Substitutions in a minibinder against the chemotaxis protein CheW

The target was the chemotaxis protein CheW from an unclassified member of Candidatus Altiarchaeales.

Target sequence: MSNQEGRYKGGEVQLVIFELEDETYAIEIHKVREIIKMVDITPIPRAPSFIRGIINLRGKIIIVTDLKERFNLKKERSGTHIVVVEADNNTFGIIVDDVSRVVRIPEEEIKEAPSIITEKIHADYIKGVAVLDDRLIILLEPDKIYSEEELVEMGSTEEVEKKEAEKEVRKKAEKEKIEKTPKEKKKSKKR

Starting binder sequence: QTFDYDFEGDGPETYYDDDGREYIVFRLIYIDEDGNEYYEYLVFAQHPDNPNSFSLERREYRPIQ

Predicted structure:
């Protein structure tokens, strides 16, 4: 059974369990690139409400998503971490209130989400549900959290923010040149 | 770097190596086909150039005594 397939056993998944308010969610660990302690997020002007902004991760601009907005949850807890996920060649961050554990479960323990759940959260966002320790775990499908249209819009926003950052660097360099010019002007004035 | 892991519950725990590098470690239970139980530790290591960022560096397995 287990060791014939090496470390990966068919029929089991590892889930990163995280909290959003009083609800428990999960993402498959192979979709998780990094876990980041909360940092300042640069807002994007006119972005949809579920886009908190961007962060710079080792030179790469990462869009940070507010799932509490996307899922119409309360906003009573502060996020503690950003979980960076890879989904269909896109990388984005998700603000979470807590990363509580990693679990290994059989795939057959993941059931279809009942309609009461999919009425609250769009069914496309949900890969399934599981029950652990009498708590409902909602397994998200990161590949489907953004629509095709939203992914295109996010790509354009990243390009604009990159251009604005480059403009700010040029602006600083030009200001430093101007400050040096007054010193030369002061010398001329001594005349 | 290996740690003497000490988990109080199901949550992740923080560890530091001798150089002060921070690690976030998750523990879960793995049971092999013979019924032997192991702790599986997922070790997320701090990036040297981004102290708030942690990536999965390694997995460690230790028998449960």
């Amino acid at each position: 059974m287990s060791n014939q397939e090496g470390r990966y056993k068919g029929g089991e998944v590892q889930l990163v369990i995280f909290e959003l308010e009083d609800e428990t969610y999960a993402i498959e660990i192979h979709k998780v690139r990094e876990i980041i302690k909360m940092v300042d997020i640069t807002p994007i002007p006119r972005a949809p409400s579920f886009i908190r902004g961007i962060i710079n991760l080792r030179g790469k601009i990462i869009i940070v998503t507010d799932l509490k907005e996307r899922f119409n949850l309360k906003k009573e807890r502060s996020g503690t971490h950003i979980v960076v996920v890879e989904a269909d060649n896109n990388t984005f961050g998700i603000i979470v209130d807590d990363v509580s554990r990693v679990v290994r479960i059989p795939e057959e323990e993941i059931k279809e989400a009942p309609s009461i759940i999919t009425e609250k959260i769009h069914a496309d966002y949900i890969k399934g549900v599981a029950v652990l320790d009498d708590r409902l775990i909602i397994l998200l499908e990161p590949d489907k959290i953004y629509s095709e249209e939203e992914l295109v819009e996010m790509g354009s926003t990243e390009e604009v923010e990159k251009k604005e950052a480059e403009k700010e660097v040029r602006k600083k360099a030009e200001k430093e040149k101007i400050e040096k010019t007054p010193k030369e002007k002061k010398k001329s004035k001594k005349r | 770097q290996t740690f003497d892991y000490d988990f109080e519950g199901d949550g992740p725990e923080t560890y530091y190596d001798d150089d002060g590098r921070e690690y976030i470690v998750f523990r879960l239970i793995y049971i092999d086909e013979d019924g032997n139980e192991y702790y599986e530790y997922l070790v997320f290591a701090q990036h040297p150039d981004n102290p708030n960022s942690f990536s999965l560096e390694r997995r460690e397995y230790r028998p449960i005594q």

All structures and outcomes described here were predicted by computation, and none was measured in an experiment.

The first variant carried L42A in the binder's third strand, and the modelled interface deteriorated sharply relative to the starting design. The leucine had only grazed target Q14, I29 and V102, yet with alanine the binder could no longer be placed with confidence. Such light contacts did not readily explain so large a loss. The starting design remained the parent, the design on which the next variant was built.

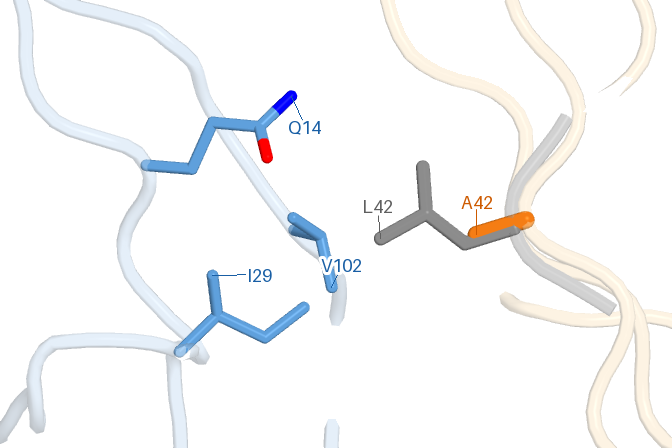
L42A is shown laid onto the parent's pose, with the old side chain in gray, the new one in orange and target Q14, I29 and V102 in blue. The close-ups each come from a single predicted structure, whose polar contacts are dashed; only those that persist from model to model count as bonds in the text.

With S55E, in the binder's fourth strand, the modelled interface deteriorated, and the substitution was dropped. The serine had been in marginal contact with target R33 and E34, and the variant had no reliable docking arrangement. A glutamate here could in principle pair with the arginine, but it would also bring a carboxylate near target E34, and that repulsion may have prevailed.

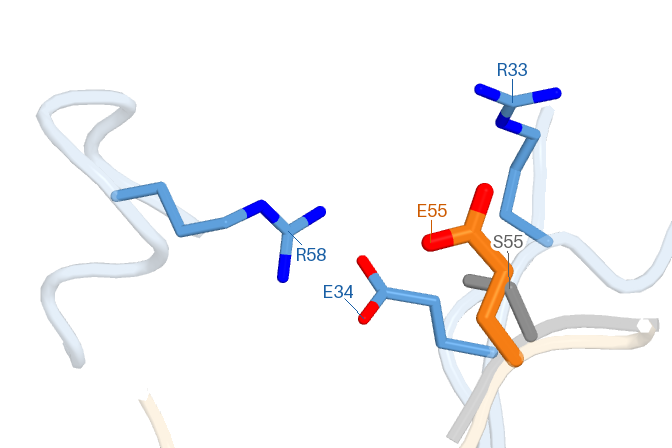
S55E is shown beside target R33, E34 and R58.

L28K, in the binder's second strand, made the modelled interface deteriorate severely. The leucine had rested against target V102 and V103, whereas the lysine variant found no convincing position on CheW. Those two valines are flanked in the target sequence by R101 and R104, so a positive charge was probably unwelcome there. The parent stayed as it was.

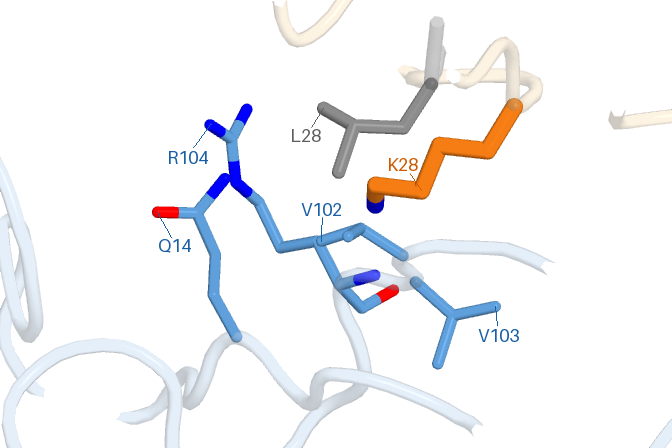
L28K is shown with target Q14, V102, V103 and R104.

L28E changed the same binder position, and the modelled interface improved greatly. Where leucine had lain against target V102 and V103, glutamate lay along V103 and R104 and formed a hydrogen bond to the backbone of R104. Elsewhere, binder H47 gave up its hydrogen bond to target E34 and came to rest against target R58. A carboxylate can accept a hydrogen bond from a backbone amide, which neither leucine nor lysine can do with its side chain, and it also complements nearby arginines. The opposite results for lysine and glutamate suggested that this site favored an acid, despite its valines. L28E became the parent.

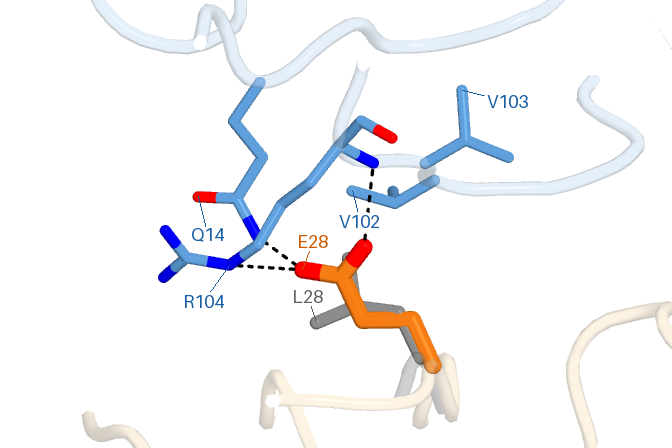
L28E is shown with target Q14, V102, V103 and R104.

The next variant combined G11Q/E28W, and the modelled interface deteriorated markedly. Binder G11, in a loop, had just brushed target S100, while binder E28 had supplied the hydrogen bond to the target backbone. The variant could not be docked reliably and was set aside. Replacing the carboxylate with a bulky indole was a plausible cause, although the loop might also have needed the flexibility of glycine, and the two effects could not be separated.

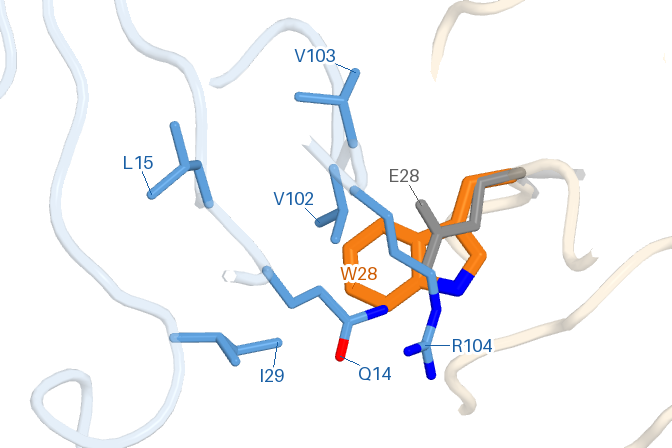
E28W is shown laid onto the parent's pose, among target Q14, L15, I29, V102, V103 and R104.

I31V, in the binder's second strand, left the modelled interface essentially unchanged. Neither isoleucine nor valine made a persistent contact with the target. Both are beta-branched residues well suited to a strand, so trimming one carbon probably disturbed little. The parent kept its isoleucine.

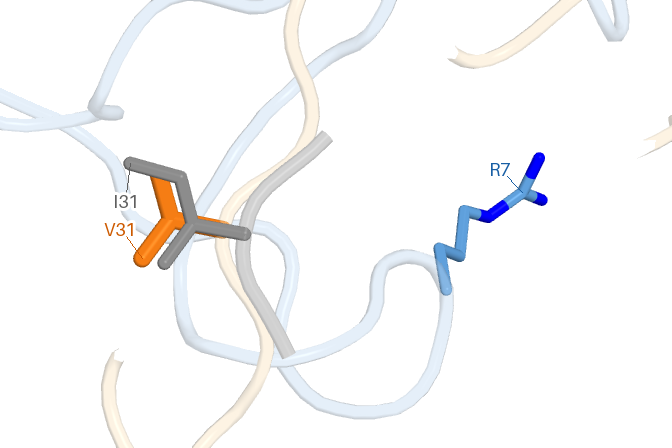
I31V is shown with target R7.

With Y30K, at the neighboring binder position, the modelled interface deteriorated drastically. The tyrosine had leaned against target R104, and the lysine variant had no trustworthy placement. An aromatic ring is a good partner for an arginine side chain, so the substitution probably exchanged a favorable contact for repulsion between two positive charges. Tyrosine was retained.

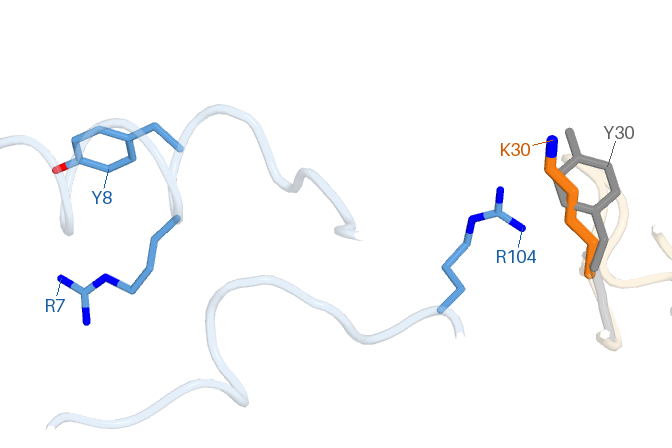
Y30K is shown with target R7, Y8 and R104.

When E28Y/I31T was introduced, the modelled interface deteriorated steeply, and neither substitution was kept. Binder E28 had contacted target V103 and R104, binder I31 had had no lasting partner, and the variant had no well-defined placement. Suspicion fell mainly on the exchange of the acid for a large neutral ring, since position 31 had tolerated valine. Threonine is more polar than valine, however, and was not tested alone.

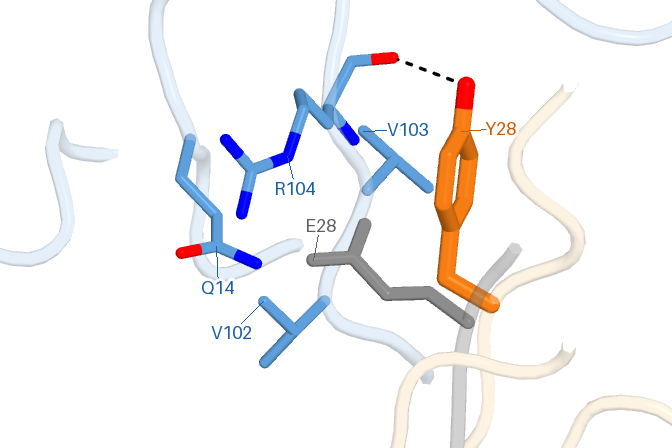
E28Y is shown with target Q14, V102, V103 and R104.

In the variant L42A/R59Y, the modelled interface improved. Binder L42 lay against target V102 in the parent, and alanine kept that contact. Binder R59, in the fourth strand, had hydrogen-bonded to target Q14 while holding its positive charge close to target R104. Tyrosine also bonded to Q14, packed against it and carried no charge. Around them, binder F26 gained contact with target S100, binder F44 with target V102 and binder L56 with target I29. Binder D10 lost its packing and salt bridge with target R101, but also its proximity to the like-charged target D133.

Relief of repulsion near R104 may have helped, and the small alanine may have let its neighbors settle closer. Neither substitution was isolated on this parent, so neither could take the credit. Since L42A alone had been very damaging in the starting design, its effect appeared to depend on the surrounding sequence. The parent now carried L28E/L42A/R59Y.

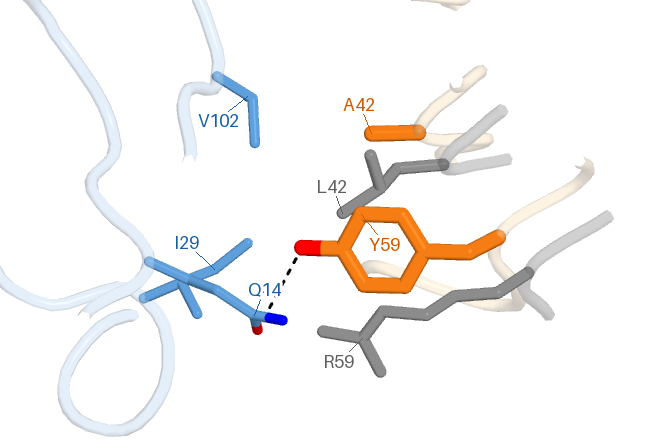
L42A/R59Y is shown with target Q14, I29 and V102.

S55R left the modelled interface about where it was. In place of the serine's glancing contacts with target R33 and E34, the arginine lay against E34 and formed a salt bridge with it, but also came close to target R33 and R58. The attraction and repulsion plausibly cancelled. Together with the earlier glutamate result, this suggested that a patch of mixed charges offered no easy gain to either sign. The parent kept serine.

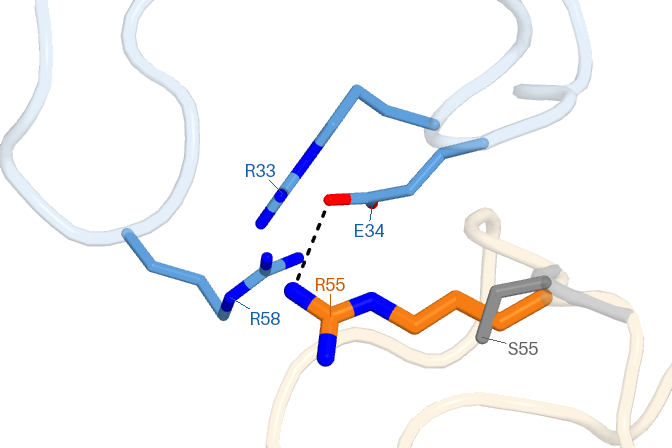
S55R is shown with target R33, E34 and R58.

After N52D, in a binder loop, the modelled interface was much the same. The aspartate preserved the main-chain hydrogen bond with target K37 and the contact with target V39, although it no longer packed against K37 and formed no salt bridge with it. Asparagine and aspartate are nearly the same shape, which probably allowed the loop to hold its backbone in place. The substitution was not adopted.

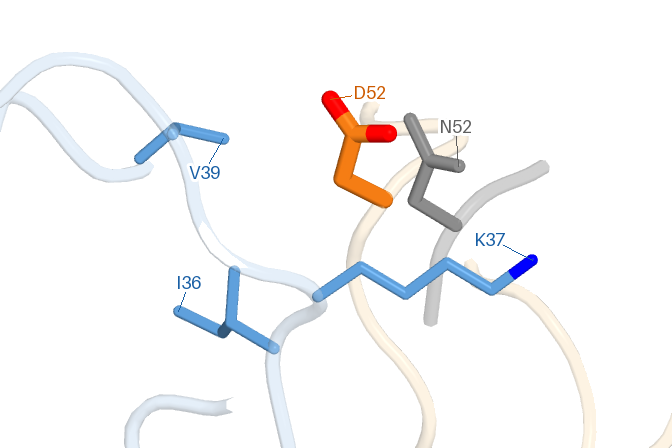
N52D is shown with target I36, K37 and V39.

F54I, in the binder's fourth strand, caused the modelled interface to deteriorate. The backbone hydrogen bond with target I35 survived, but whereas phenylalanine had rested on target K37, isoleucine rested on I35. Binder N52 also lost its packing against target K37 and V39, while binder S55 gained a contact with target E34. The broad ring probably covered the aliphatic stem of the lysine and supported the adjacent loop in a way the shorter, branched side chain could not. Phenylalanine stayed.

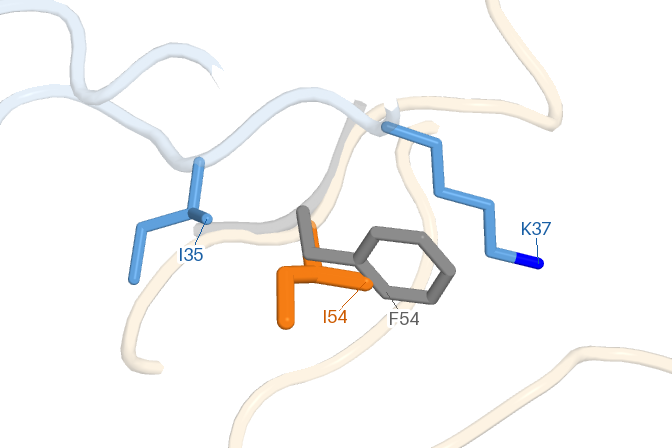
F54I is shown with target I35 and K37.

With F44N, in the binder's third strand, the modelled interface deteriorated severely. The phenylalanine had spanned target I35 and V102, and without it the prediction gave no dependable complex. A small polar amide is a poor match for two aliphatic side chains, so the loss of hydrophobic packing was the likely cause. The variant was discarded.

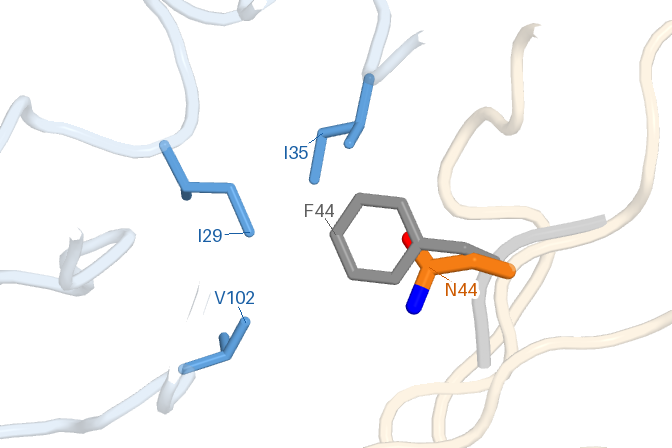
F44N is shown laid onto the parent's pose, with target I29, I35 and V102.

The pair E28D/E40S made no appreciable difference to the modelled interface. In this parent, binder E28 formed a salt bridge with target R101 and lay against target V103. Aspartate did both and added a hydrogen bond to the backbone of target R104. Binder E40 had packed against R104 and formed a salt bridge with it, whereas serine had no consistent partner. Either both substitutions were nearly neutral or a gain at one offset a loss at the other. The shorter acid seemed workable at position 28, but the parent retained both glutamates.

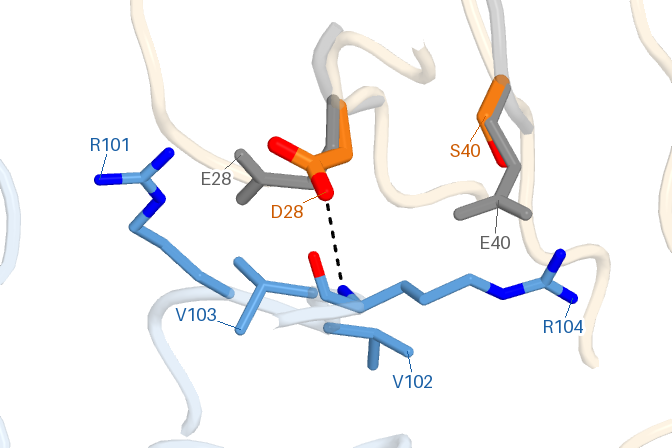
E28D/E40S is shown with the parent laid onto the variant's pose, beside target R101, V102, V103 and R104.

E28Y/N50E followed, and the modelled interface deteriorated sharply. Binder E28 had engaged target R101 and V103, and binder N50, in a loop, had touched target R58. The variant's position on the target was uncertain, and it was not carried forward. Every variant with an aromatic residue at position 28 had now fared badly, consistent with a preference for an acid, but each carried a second substitution, and N50E could have contributed here.

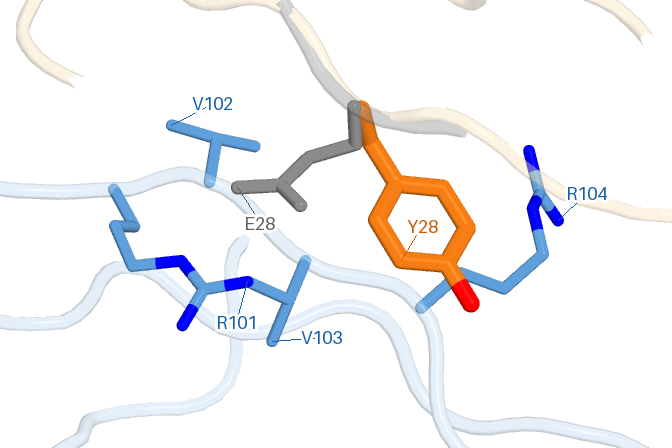
E28Y is shown laid onto the parent's pose, with target R101, V102, V103 and R104.

For F26I/S53R, the modelled interface deteriorated greatly. Binder F26 had stretched across target V99, S100, R101 and V102, and binder S53 had hydrogen-bonded to target E34. No credible arrangement emerged for the variant. Isoleucine may have been unable to cover the same stretch of strand, or arginine may have been too large for the serine's place and too near target R58. The effects could not be told apart, and both substitutions were dropped.

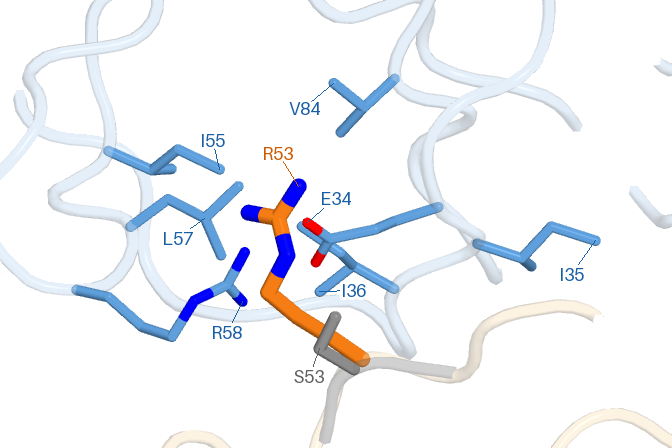
S53R is shown laid onto the parent's pose, among target E34, I35, I36, I55, L57, R58 and V84.

With N52Q/F54M, the modelled interface deteriorated by a wide margin, and the parent was kept. Both binder positions retained their backbone hydrogen bonds, to target K37 and I35 respectively. However, glutamine lacked the asparagine's packing against target K37 and V39, and methionine lacked the phenylalanine's packing against K37. Neither could be blamed individually, but as with F54I, backbone pairing seemed insufficient without side chains covering this part of the target.

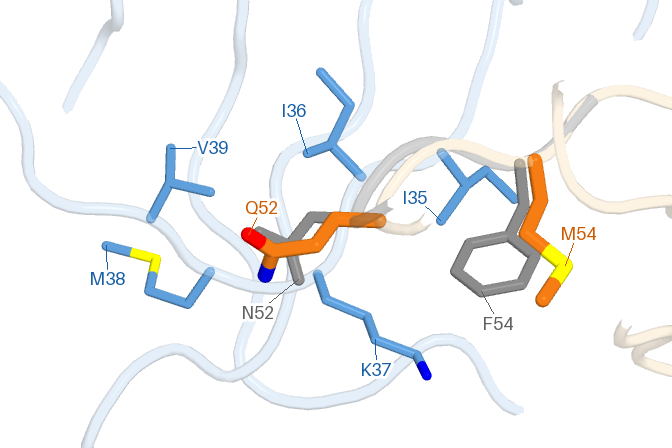
N52Q/F54M is shown with target I35, I36, K37, M38 and V39.

The best design overall was L28E/L42A/R59Y. Its modelled interface was greatly improved over that of the starting design and was predicted with confidence.

Final binder sequence: QTFDYDFEGDGPETYYDDDGREYIVFREIYIDEDGNEYYEYAVFAQHPDNPNSFSLERYEYRPIQ

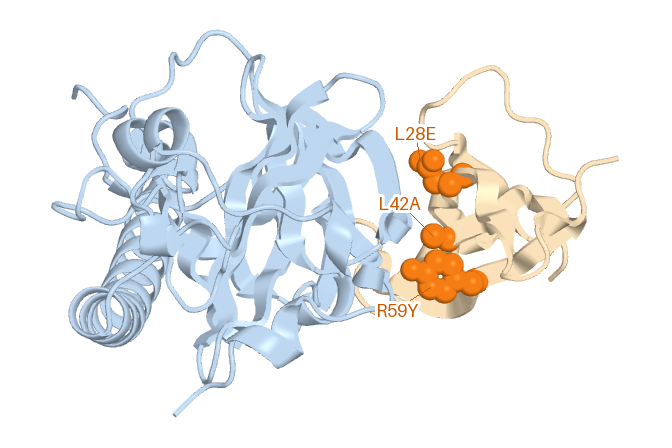
The whole final complex is shown with the target in pale blue, the binder in pale orange and the side chains of L28E/L42A/R59Y as orange spheres.

Taken together, the predictions favored a binder that combined backbone pairing, aromatic packing and acidic side chains near the target's arginines. Binder N52 and F54 made main-chain hydrogen bonds with target K37 and I35, with asparagine or aspartate acceptable at position 52 and phenylalanine preferred at 54. Binder F44 provided a hydrophobic ring over target I35 and V102, and binder F26 lay along target V99 to V102. Nearby, binder S53 bonded to target E34 and binder E22 paired with target K37, although neither was varied alone. Facing target R101 and R104, the predictions favored an acid at binder position 28 and tyrosine at 30. Tyrosine at binder position 59, against target Q14, was favored together with alanine at 42.

The predictions disfavored lysine at binder positions 28 and 30, a small polar residue at 44, and replacements that gave up the ring at 54 and its packing on target K37. Large aromatics at binder position 28 were probably also best avoided, and adding either charge at 55 brought no predicted benefit.